# Fitting a minibinder to chorismate mutase

A helix face rich in alanine and threonine gives a binder little to hold: the side chains are short, and polar neighbours need partners if they are covered. This site on chorismate mutase from Clostridia posed that problem for a 78-residue minibinder. All structures and binding outcomes here were computed, not measured.

Target: MEMQVRGIRGAITIDEDNKSQVLDATQELLTAMQAANGFLPEDIASVLFTVTPDVRSAFPAEAARLMGWEQVPLLCFQEIEVPGALPRCIRVLIHINTDKPQESIKHIYLGQARSLRPDLSD

Starting binder: SMKRVKIKVDGTRREAKKEAIKSAKKFLKENGLKEKDYEIKIVVLGGKRLTPVLFDKKNNVPLMVKAEYSYKGDDDDQ

Predicted complex (target, then binder):
Amino acid sequence: MEMQVRGIRGAITIDEDNKSQVLDATQELLTAMQAANGFLPEDIASVLFTVTPDVRSAFPAEAARLMGWEQVPLLCFQEIEVPGALPRCIRVLIHINTDKPQESIKHIYLGQARSLRPDLSD
Amino acid sequence: SMKRVKIKVDGTRREAKKEAIKSAKKFLKENGLKEKDYEIKIVVLGGKRLTPVLFDKKNNVPLMVKAEYSYKGDDDDQ
């Protein structure tokens, strides 16, 4: 099977903007994404984080470093501010090298971010 | 915010995985949850560490077990 680049989306919310919640929530999100999709750190091409403007206490990327993702390229961004958007939200986009088809990729939404799943009709 | 429990396993990655699986099953039992309703996934972290994640098979929703298992031996698992 040919290796391709696939994107994996994730999002999680926190209750308060403090360093422990940012790092704990990000690690939980990344761990769930890894468990659901079965990739290893060496399969990761890049990790892009966004935080809503109300999240300022830590870089989410620090959670990935605490997980031992030492050679994984990481960037953090501030999310654009749109009125009515979900507050205190950490979003992540992971690009991996994999032979999995796009339809088998599992995107992970935790906390109040479960409302962001466009494919949820339940 | 709950603290992560860190456990040192004397042995290889395979032995750490066995301990993580055993602990995940014990966690389910202690919380009145049936093992057959969950899929246990082992996530290999960097730095010779791993953690279990439970997925509810019916809803495919993660149940986070906040435990890390570190090992010193080989990354040998079959």
């Amino acid at each position: 099977m040919e290796m391709q680049v696939r994107g994996i989306r994730g999002a999680i919310t926190i209750d308060e903007d403090n360093k422990s919640q940012v790092l704990d929530a990000t690690q939980e999100l990344l761990t769930a994404m890894q468990a659901a999709n079965g990739f290893l750190p060496e399969d990761i091409a890049s990790v892009l984080f966004t935080v809503t403007p109300d999240v300022r206490s830590a870089f989410p990327a620090e959670a990935a470093r605490l997980m031992g993702w030492e050679q994984v390229p990481l960037l953090c961004f501030q999310e654009i501010e749109v009125p009515g958007a979900l507050p205190r939200c950490i979003r992540v986009l992971i690009h991996i090298n994999t032979d999995k088809p796009q339809e088998s990729i599992k995107h992970i939404y935790l906390g109040q971010a479960r409302s962001l799943r466009p494919d949820l009709s339940d | 915010s709950m603290k992560r429990v860190k456990i040192k396993v004397d042995g290889t990655r395979r032995e750490a995985k066995k301990e993580a699986i055993k602990s995940a099953k014990k966690f389910l039992k202690e919380n009145g949850l049936k093992e057959k309703d969950y899929e246990i996934k082992i996530v290999v972290l960097g730095g010779k560490r791993l953690t279990p994640v439970l997925f509810d098979k019916k809803n495919n929703v993660p149940l986070m077990v906040k435990a890390e298992y570190s090992y010193k031996g080989d990354d040998d698992d079959q």

The binder's strands initially lay across target Thr31, Ala32, Ala35 and Ala36, reaching Leu66 and Met67 on another target helix. Each step changed only the binder and was compared with the running best, which stayed in place unless bettered.

## Step 1

Arginine 49 to proline came with phenylalanine 55 to leucine and lysine 66 to asparagine. Arg49 had hydrogen-bonded to the target's Leu66 and Met67 backbone, Phe55 had covered target Ala35 and Ala36, and Lys66 had grazed target Glu28. With these swapped in, predicted binding ended up far weaker. No reliable pose emerged. Proline cannot donate hydrogen bonds, which may have contributed.

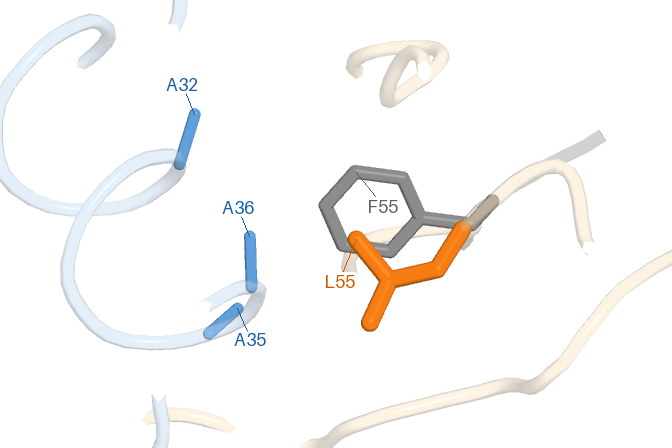
Phenylalanine 55 to leucine near target Ala35 and Ala36, with the old side chain gray, the new orange and target residues blue. Dashes in these pictures mark polar contacts in a single prediction; the text follows the consensus of the predictions, so the two can differ.

## Step 2

Arginine 4 to glutamine and phenylalanine 55 to tyrosine changed residues touching target Gln27 and the Ala35–Ala36 pair, respectively. The prediction flagged a possible large affinity loss. The binder could not be placed reliably; perhaps tyrosine's hydroxyl suited the nonpolar patch poorly.

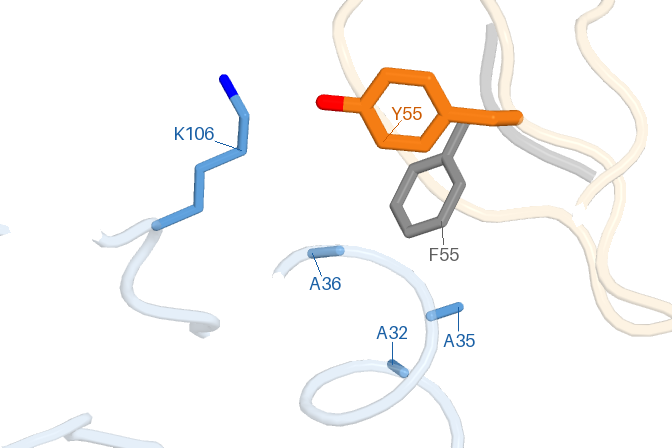
Phenylalanine 55 to tyrosine near target Ala35, Ala36 and Lys106.

## Step 3

The binder was altered by lysine 6 to arginine and glutamate 30 to lysine, at positions without steady target contact. Its modelled grip tightened, and both changes were carried forward. Neither new residue engaged the target, but binder Glu68 gained a hydrogen bond to target Gln27, suggesting an indirect effect.

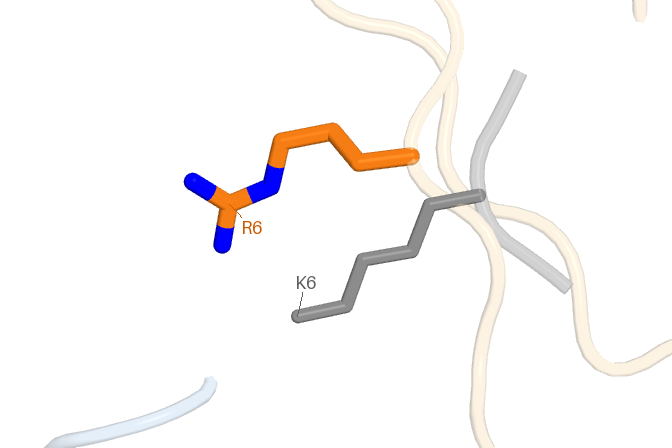
Lysine 6 to arginine, with no target residue nearby.

## Step 4

Serine 23 to isoleucine in the helix joined lysine 48 to glycine and lysine 72 to proline in loops; none had steadily touched the target. The variant showed greatly reduced predicted binding. Without a dependable pose, contacts offered no explanation.

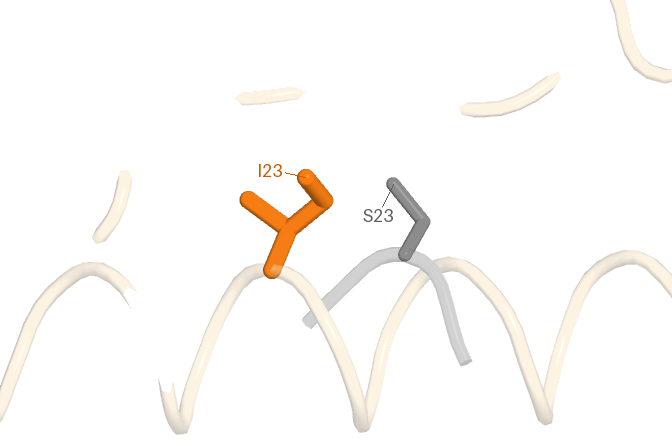
Serine 23 to isoleucine, away from the target.

## Step 5

Lysine 34 to aspartate and glycine 46 to proline changed loop positions. Only Gly46 had engaged the target, through a backbone hydrogen bond with its Met67. Computed binding deteriorated. Pro46 rested against target Met67 and Gly68 in a shifted pose. The glycine's hydrogen bond vanished, as did those from binder Val44 to target Gln34 and binder Arg49 to target Met67, possibly outweighing the new packing.

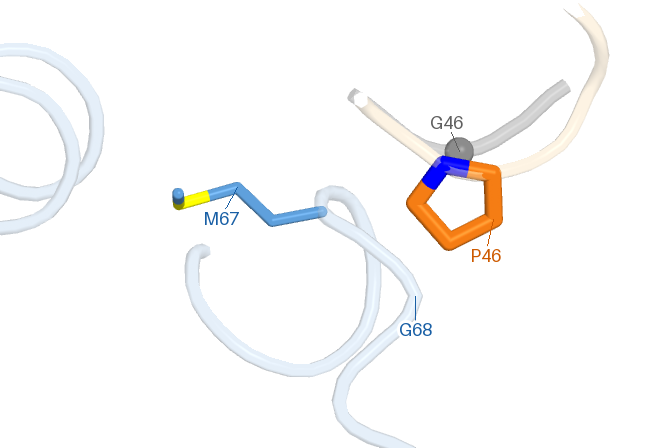
Glycine 46 to proline beside target Met67 and Gly68, with the old binder overlaid on the new pose.

## Step 6

Lysine 34 to aspartate returned with proline 52 to leucine, both outside the steady interface. The binder ended up weaker in the prediction. Neither replacement engaged the target, and new packing of binder Val53 against target Thr31 did not explain the loss.

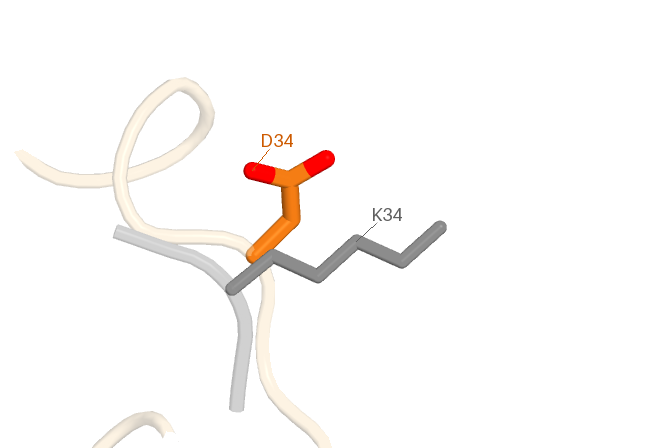
Lysine 34 to aspartate, with no target residue nearby.

## Step 7

Lysine 8 to phenylalanine accompanied glycine 46 to proline and glycine 47 to lysine. Lys8 had no steady partner, Gly46 had bonded to target Met67, and Gly47 had brushed target Gly68. Modelling flagged a possible affinity loss. Pro46 met target Pro41, Gly68 and Trp69, and Lys47 formed a salt bridge with target Glu70. These gains may not have repaid binder Leu45 losing target Met67 and binder Glu68 losing target Gln27.

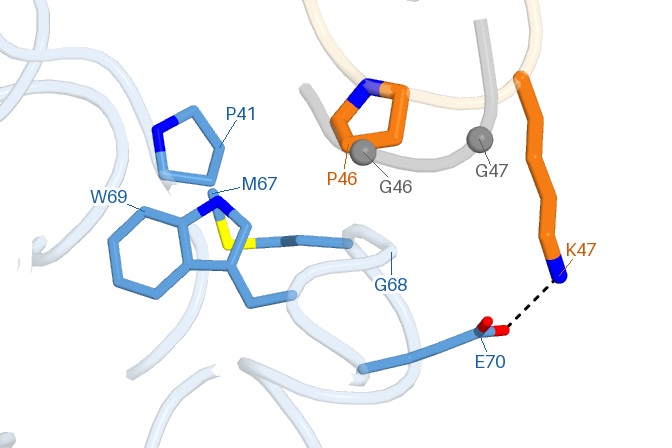
Glycine 46 to proline and glycine 47 to lysine near target Pro41, Gly68, Trp69 and Glu70.

## Step 8

Arginine 49 to tyrosine and phenylalanine 55 to leucine altered the binder's links to the target's Leu66–Met67 backbone and alanine pair. Its predicted grip loosened. Tyr49 only skimmed target Leu66, while Leu55 kept target Ala36 but not Ala35. Lost hydrogen bonds and reduced coverage probably outweighed a new salt bridge from binder Lys66 to target Glu28.

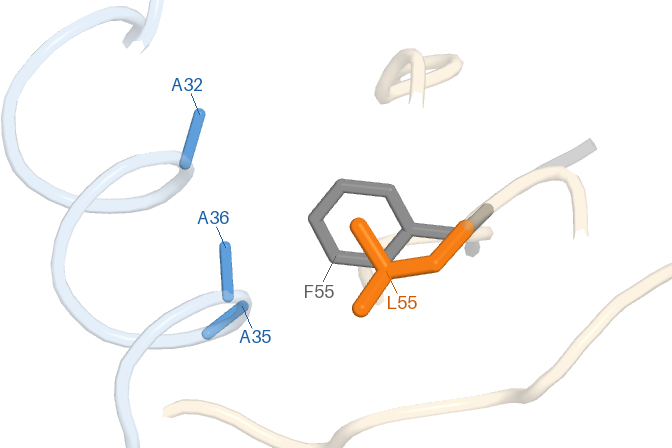
Phenylalanine 55 to leucine near target Ala32, Ala35 and Ala36.

## Step 9

Arginine 13 to lysine changed a noncontacting position, and arginine 49 to lysine changed the donor to target Leu66 and Met67. The variant showed reduced computed binding. Lys49 bonded only to the target's Leu66 backbone, although salt bridges appeared elsewhere. Arginine's branched tip plausibly spanned two acceptors better than lysine's single amine.

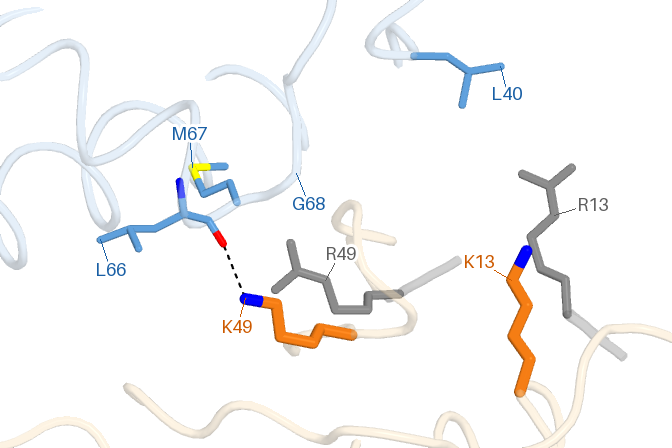
Arginine 49 to lysine and arginine 13 to lysine, shown with target Leu66 and Met67.

## Step 10

Valine 53 to isoleucine and phenylalanine 55 to glycine replaced two residues resting on target Ala35. After the swap, the binder was predicted to be much weaker. No trustworthy pose remained, possibly because glycine left the alanine patch uncovered.

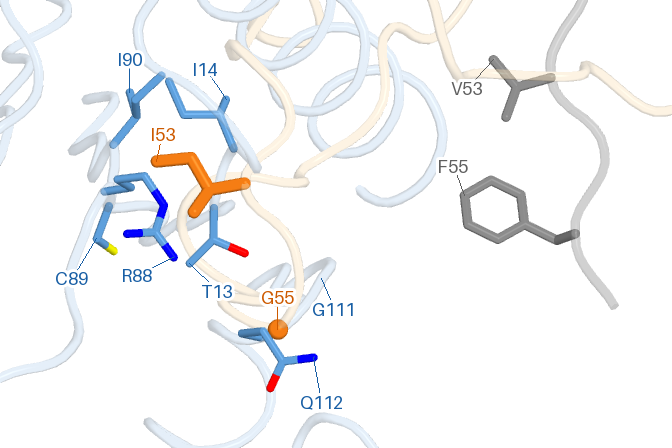
Phenylalanine 55 to glycine and valine 53 to isoleucine, overlaid on the earlier pose, with target Thr13, Ile14 and Arg88 among those drawn.

## Step 11

Arginine 14 to lysine and serine 23 to isoleucine, both off the interface, joined proline 62 to valine. Pro62 had lain against target Ala32 and Leu110. The calculation flagged a possible large affinity gain, and all three entered the running best.

None of the replacements steadily touched the target, but the pose shifted. Binder Arg4 formed a salt bridge with target Glu28, and binder Arg49 traded its bond to target Met67 for one to target Gln27. This repositioning probably helped, though no single change could be credited.

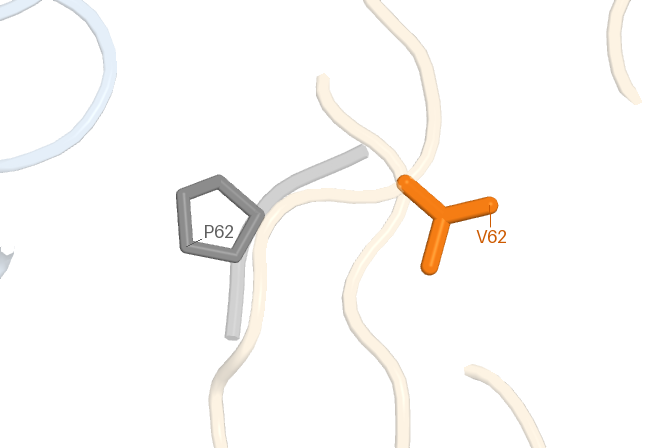
Proline 62 to valine, with the old binder overlaid on the new pose and no target residue nearby.

## Step 12

Arginine 4 to isoleucine changed the partner of target Glu28, and lysine 58 to alanine changed a residue whose backbone bonded to target Arg117. Predicted binding deteriorated. Ala58 kept that bond, and Ile4 still touched target Glu28 but could not pair with its charge, making the missing salt bridge the likelier cause.

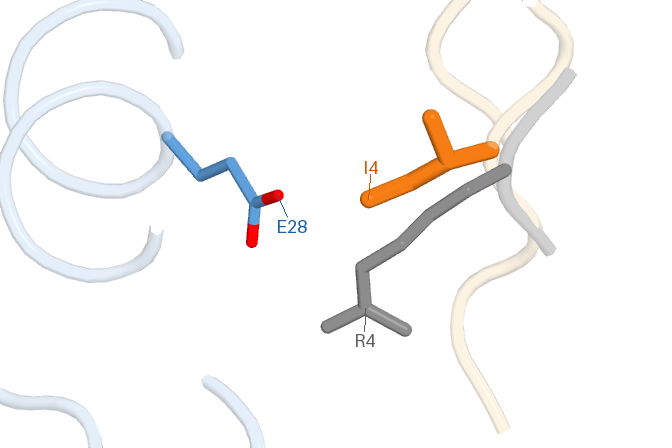
Arginine 4 to isoleucine beside target Glu28.

## Step 13

The binder received arginine 4 to lysine, leucine 45 to phenylalanine and phenylalanine 55 to leucine, at contacts with target Glu28, Met67 and the alanine pair, respectively. Its modelled grip loosened sharply. Phe45 reached target Gln27, Thr31 and Met67, but Lys4 lacked the salt bridge and Leu55 covered only target Ala36. Hydrogen bonds to target His107 and Arg117 also disappeared, suggesting widespread disruption.

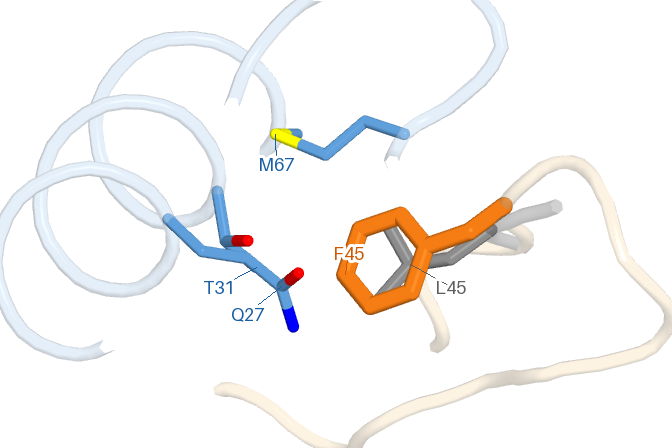
Leucine 45 to phenylalanine near target Gln27, Thr31 and Met67.

## Step 14

Lysine 41 to glycine accompanied asparagine 59 to aspartate. Lys41 had touched target Ala35; Asn59 had touched target Lys106 and bonded to the target's His107 backbone. The variant showed far poorer predicted binding, with no reliable pose. Glycine may have loosened the strand, and aspartate lacks asparagine's hydrogen-bond donor.

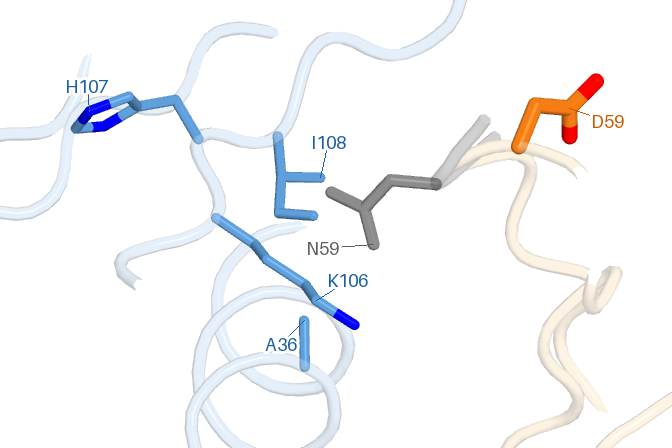
Asparagine 59 to aspartate near target Lys106 and His107.

## Step 15

Lysine 8 to phenylalanine changed a noncontacting position, while glycine 46 to proline changed the backbone partner of target Met67. Computed binding improved, and both were kept. Pro46 nestled against target Met67 and Gly68, Phe8 made no steady contact, and nothing was lost elsewhere. Unlike steps 5 and 7, the newer pose or different companion changes may have let proline fit without disturbing its neighbours.

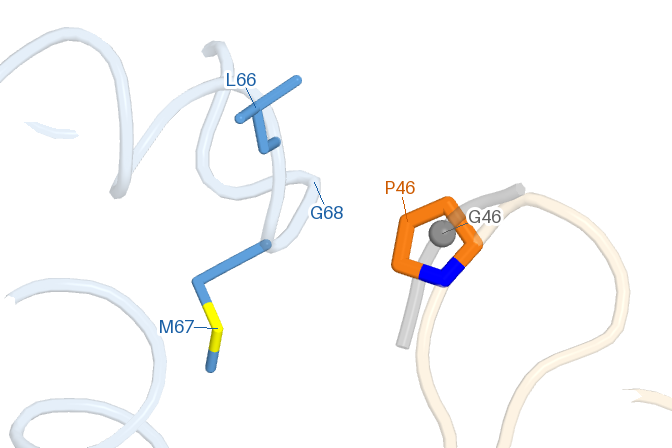
Glycine 46 to proline beside target Leu66, Met67 and Gly68.

## Step 16

Arginine 49 to alanine, threonine 51 to arginine and methionine 64 to arginine replaced the respective partners of target Gln27 and Leu66, Thr31, and Glu28 and Ala32. With these swapped in, expected binding ended up far weaker. No dependable pose formed, perhaps because hydrogen bonds were removed while bulky charges crowded the helix face.

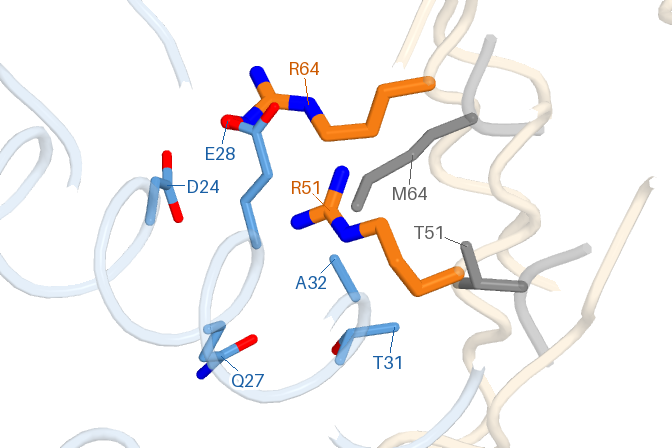
Methionine 64 to arginine and threonine 51 to arginine near target Glu28, Thr31 and Ala32.

## Step 17

Arginine 49 to leucine and asparagine 59 to glutamine changed residues bonded to target Gln27 and Leu66, and to target His107. The prediction flagged a possible steep affinity loss. The pose was uncertain, but leucine's side chain cannot hydrogen-bond, and glutamine may have been too long.

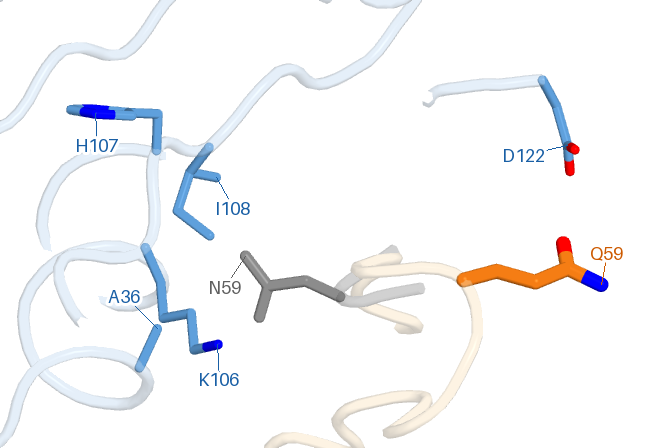
Asparagine 59 to glutamine, overlaid on the earlier pose, near target Lys106 and His107.

## Step 18

Arginine 49 to serine, phenylalanine 55 to leucine and methionine 64 to alanine shortened side chains meeting the target helix from Gln27 to Ala36. The binder's computed grip loosened greatly. It could not be placed reliably, plausibly because the shorter residues missed their partners.

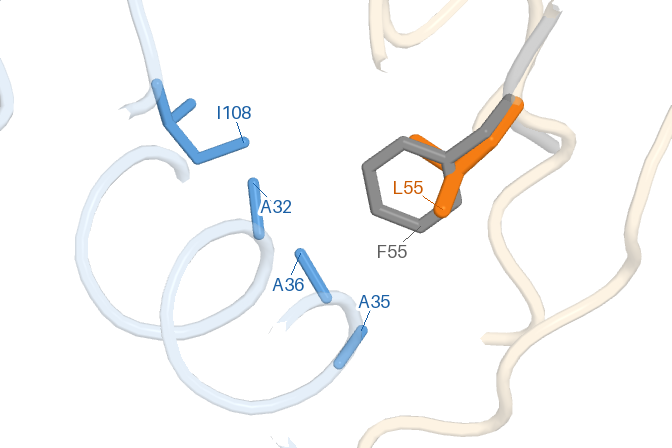
Phenylalanine 55 to leucine, overlaid on the earlier pose, near target Ala35 and Ala36.

## What the predictions favored

The best design came from step 15 and also carried the changes from steps 3 and 11. It was predicted to bind far better than the start, with a confidently modelled interface.

Final binder: SMKRVRIFVDGTRKEAKKEAIKIAKKFLKKNGLKEKDYEIKIVVLPGKRLTPVLFDKKNNVVLMVKAEYSYKGDDDDQ

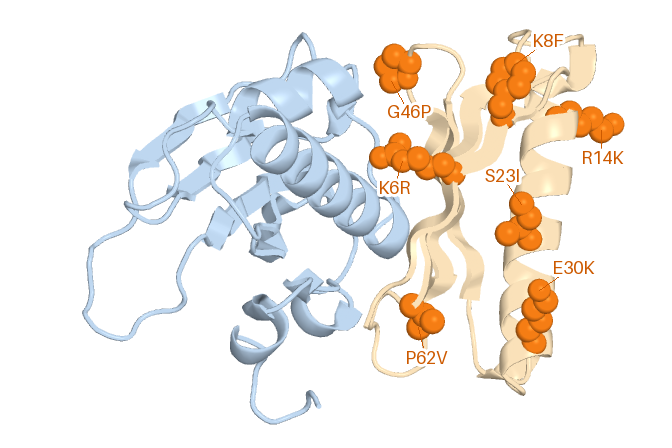
The final complex, with the target pale blue, the binder pale orange and changed side chains as orange spheres.

The predictions favored a largely nonpolar centre, with binder Val43, Thr51, Val53, Phe55 and Met64 covering the target helix around Thr31 and Ala35. Binder Leu45 and Pro46 covered target Met67, although proline featured in a gain only when surrounding contacts survived.

At the edges they favored matched polar groups: binder Arg4 and Lys66 pairing with target Glu28, binder Arg49 bridging target Gln27 and the Leu66 backbone, and binder loop residues 58–60 hydrogen-bonding to target His107 and Arg117.

They disfavored every variant replacing binder Arg4, Arg49, Phe55 or Asn59, even conservatively, though none of these was changed alone. The modelled lesson was to keep long cations at 4 and 49, a nonpolar aromatic ring at 55 and a short amide at 59, and to avoid trading established contacts for new ones.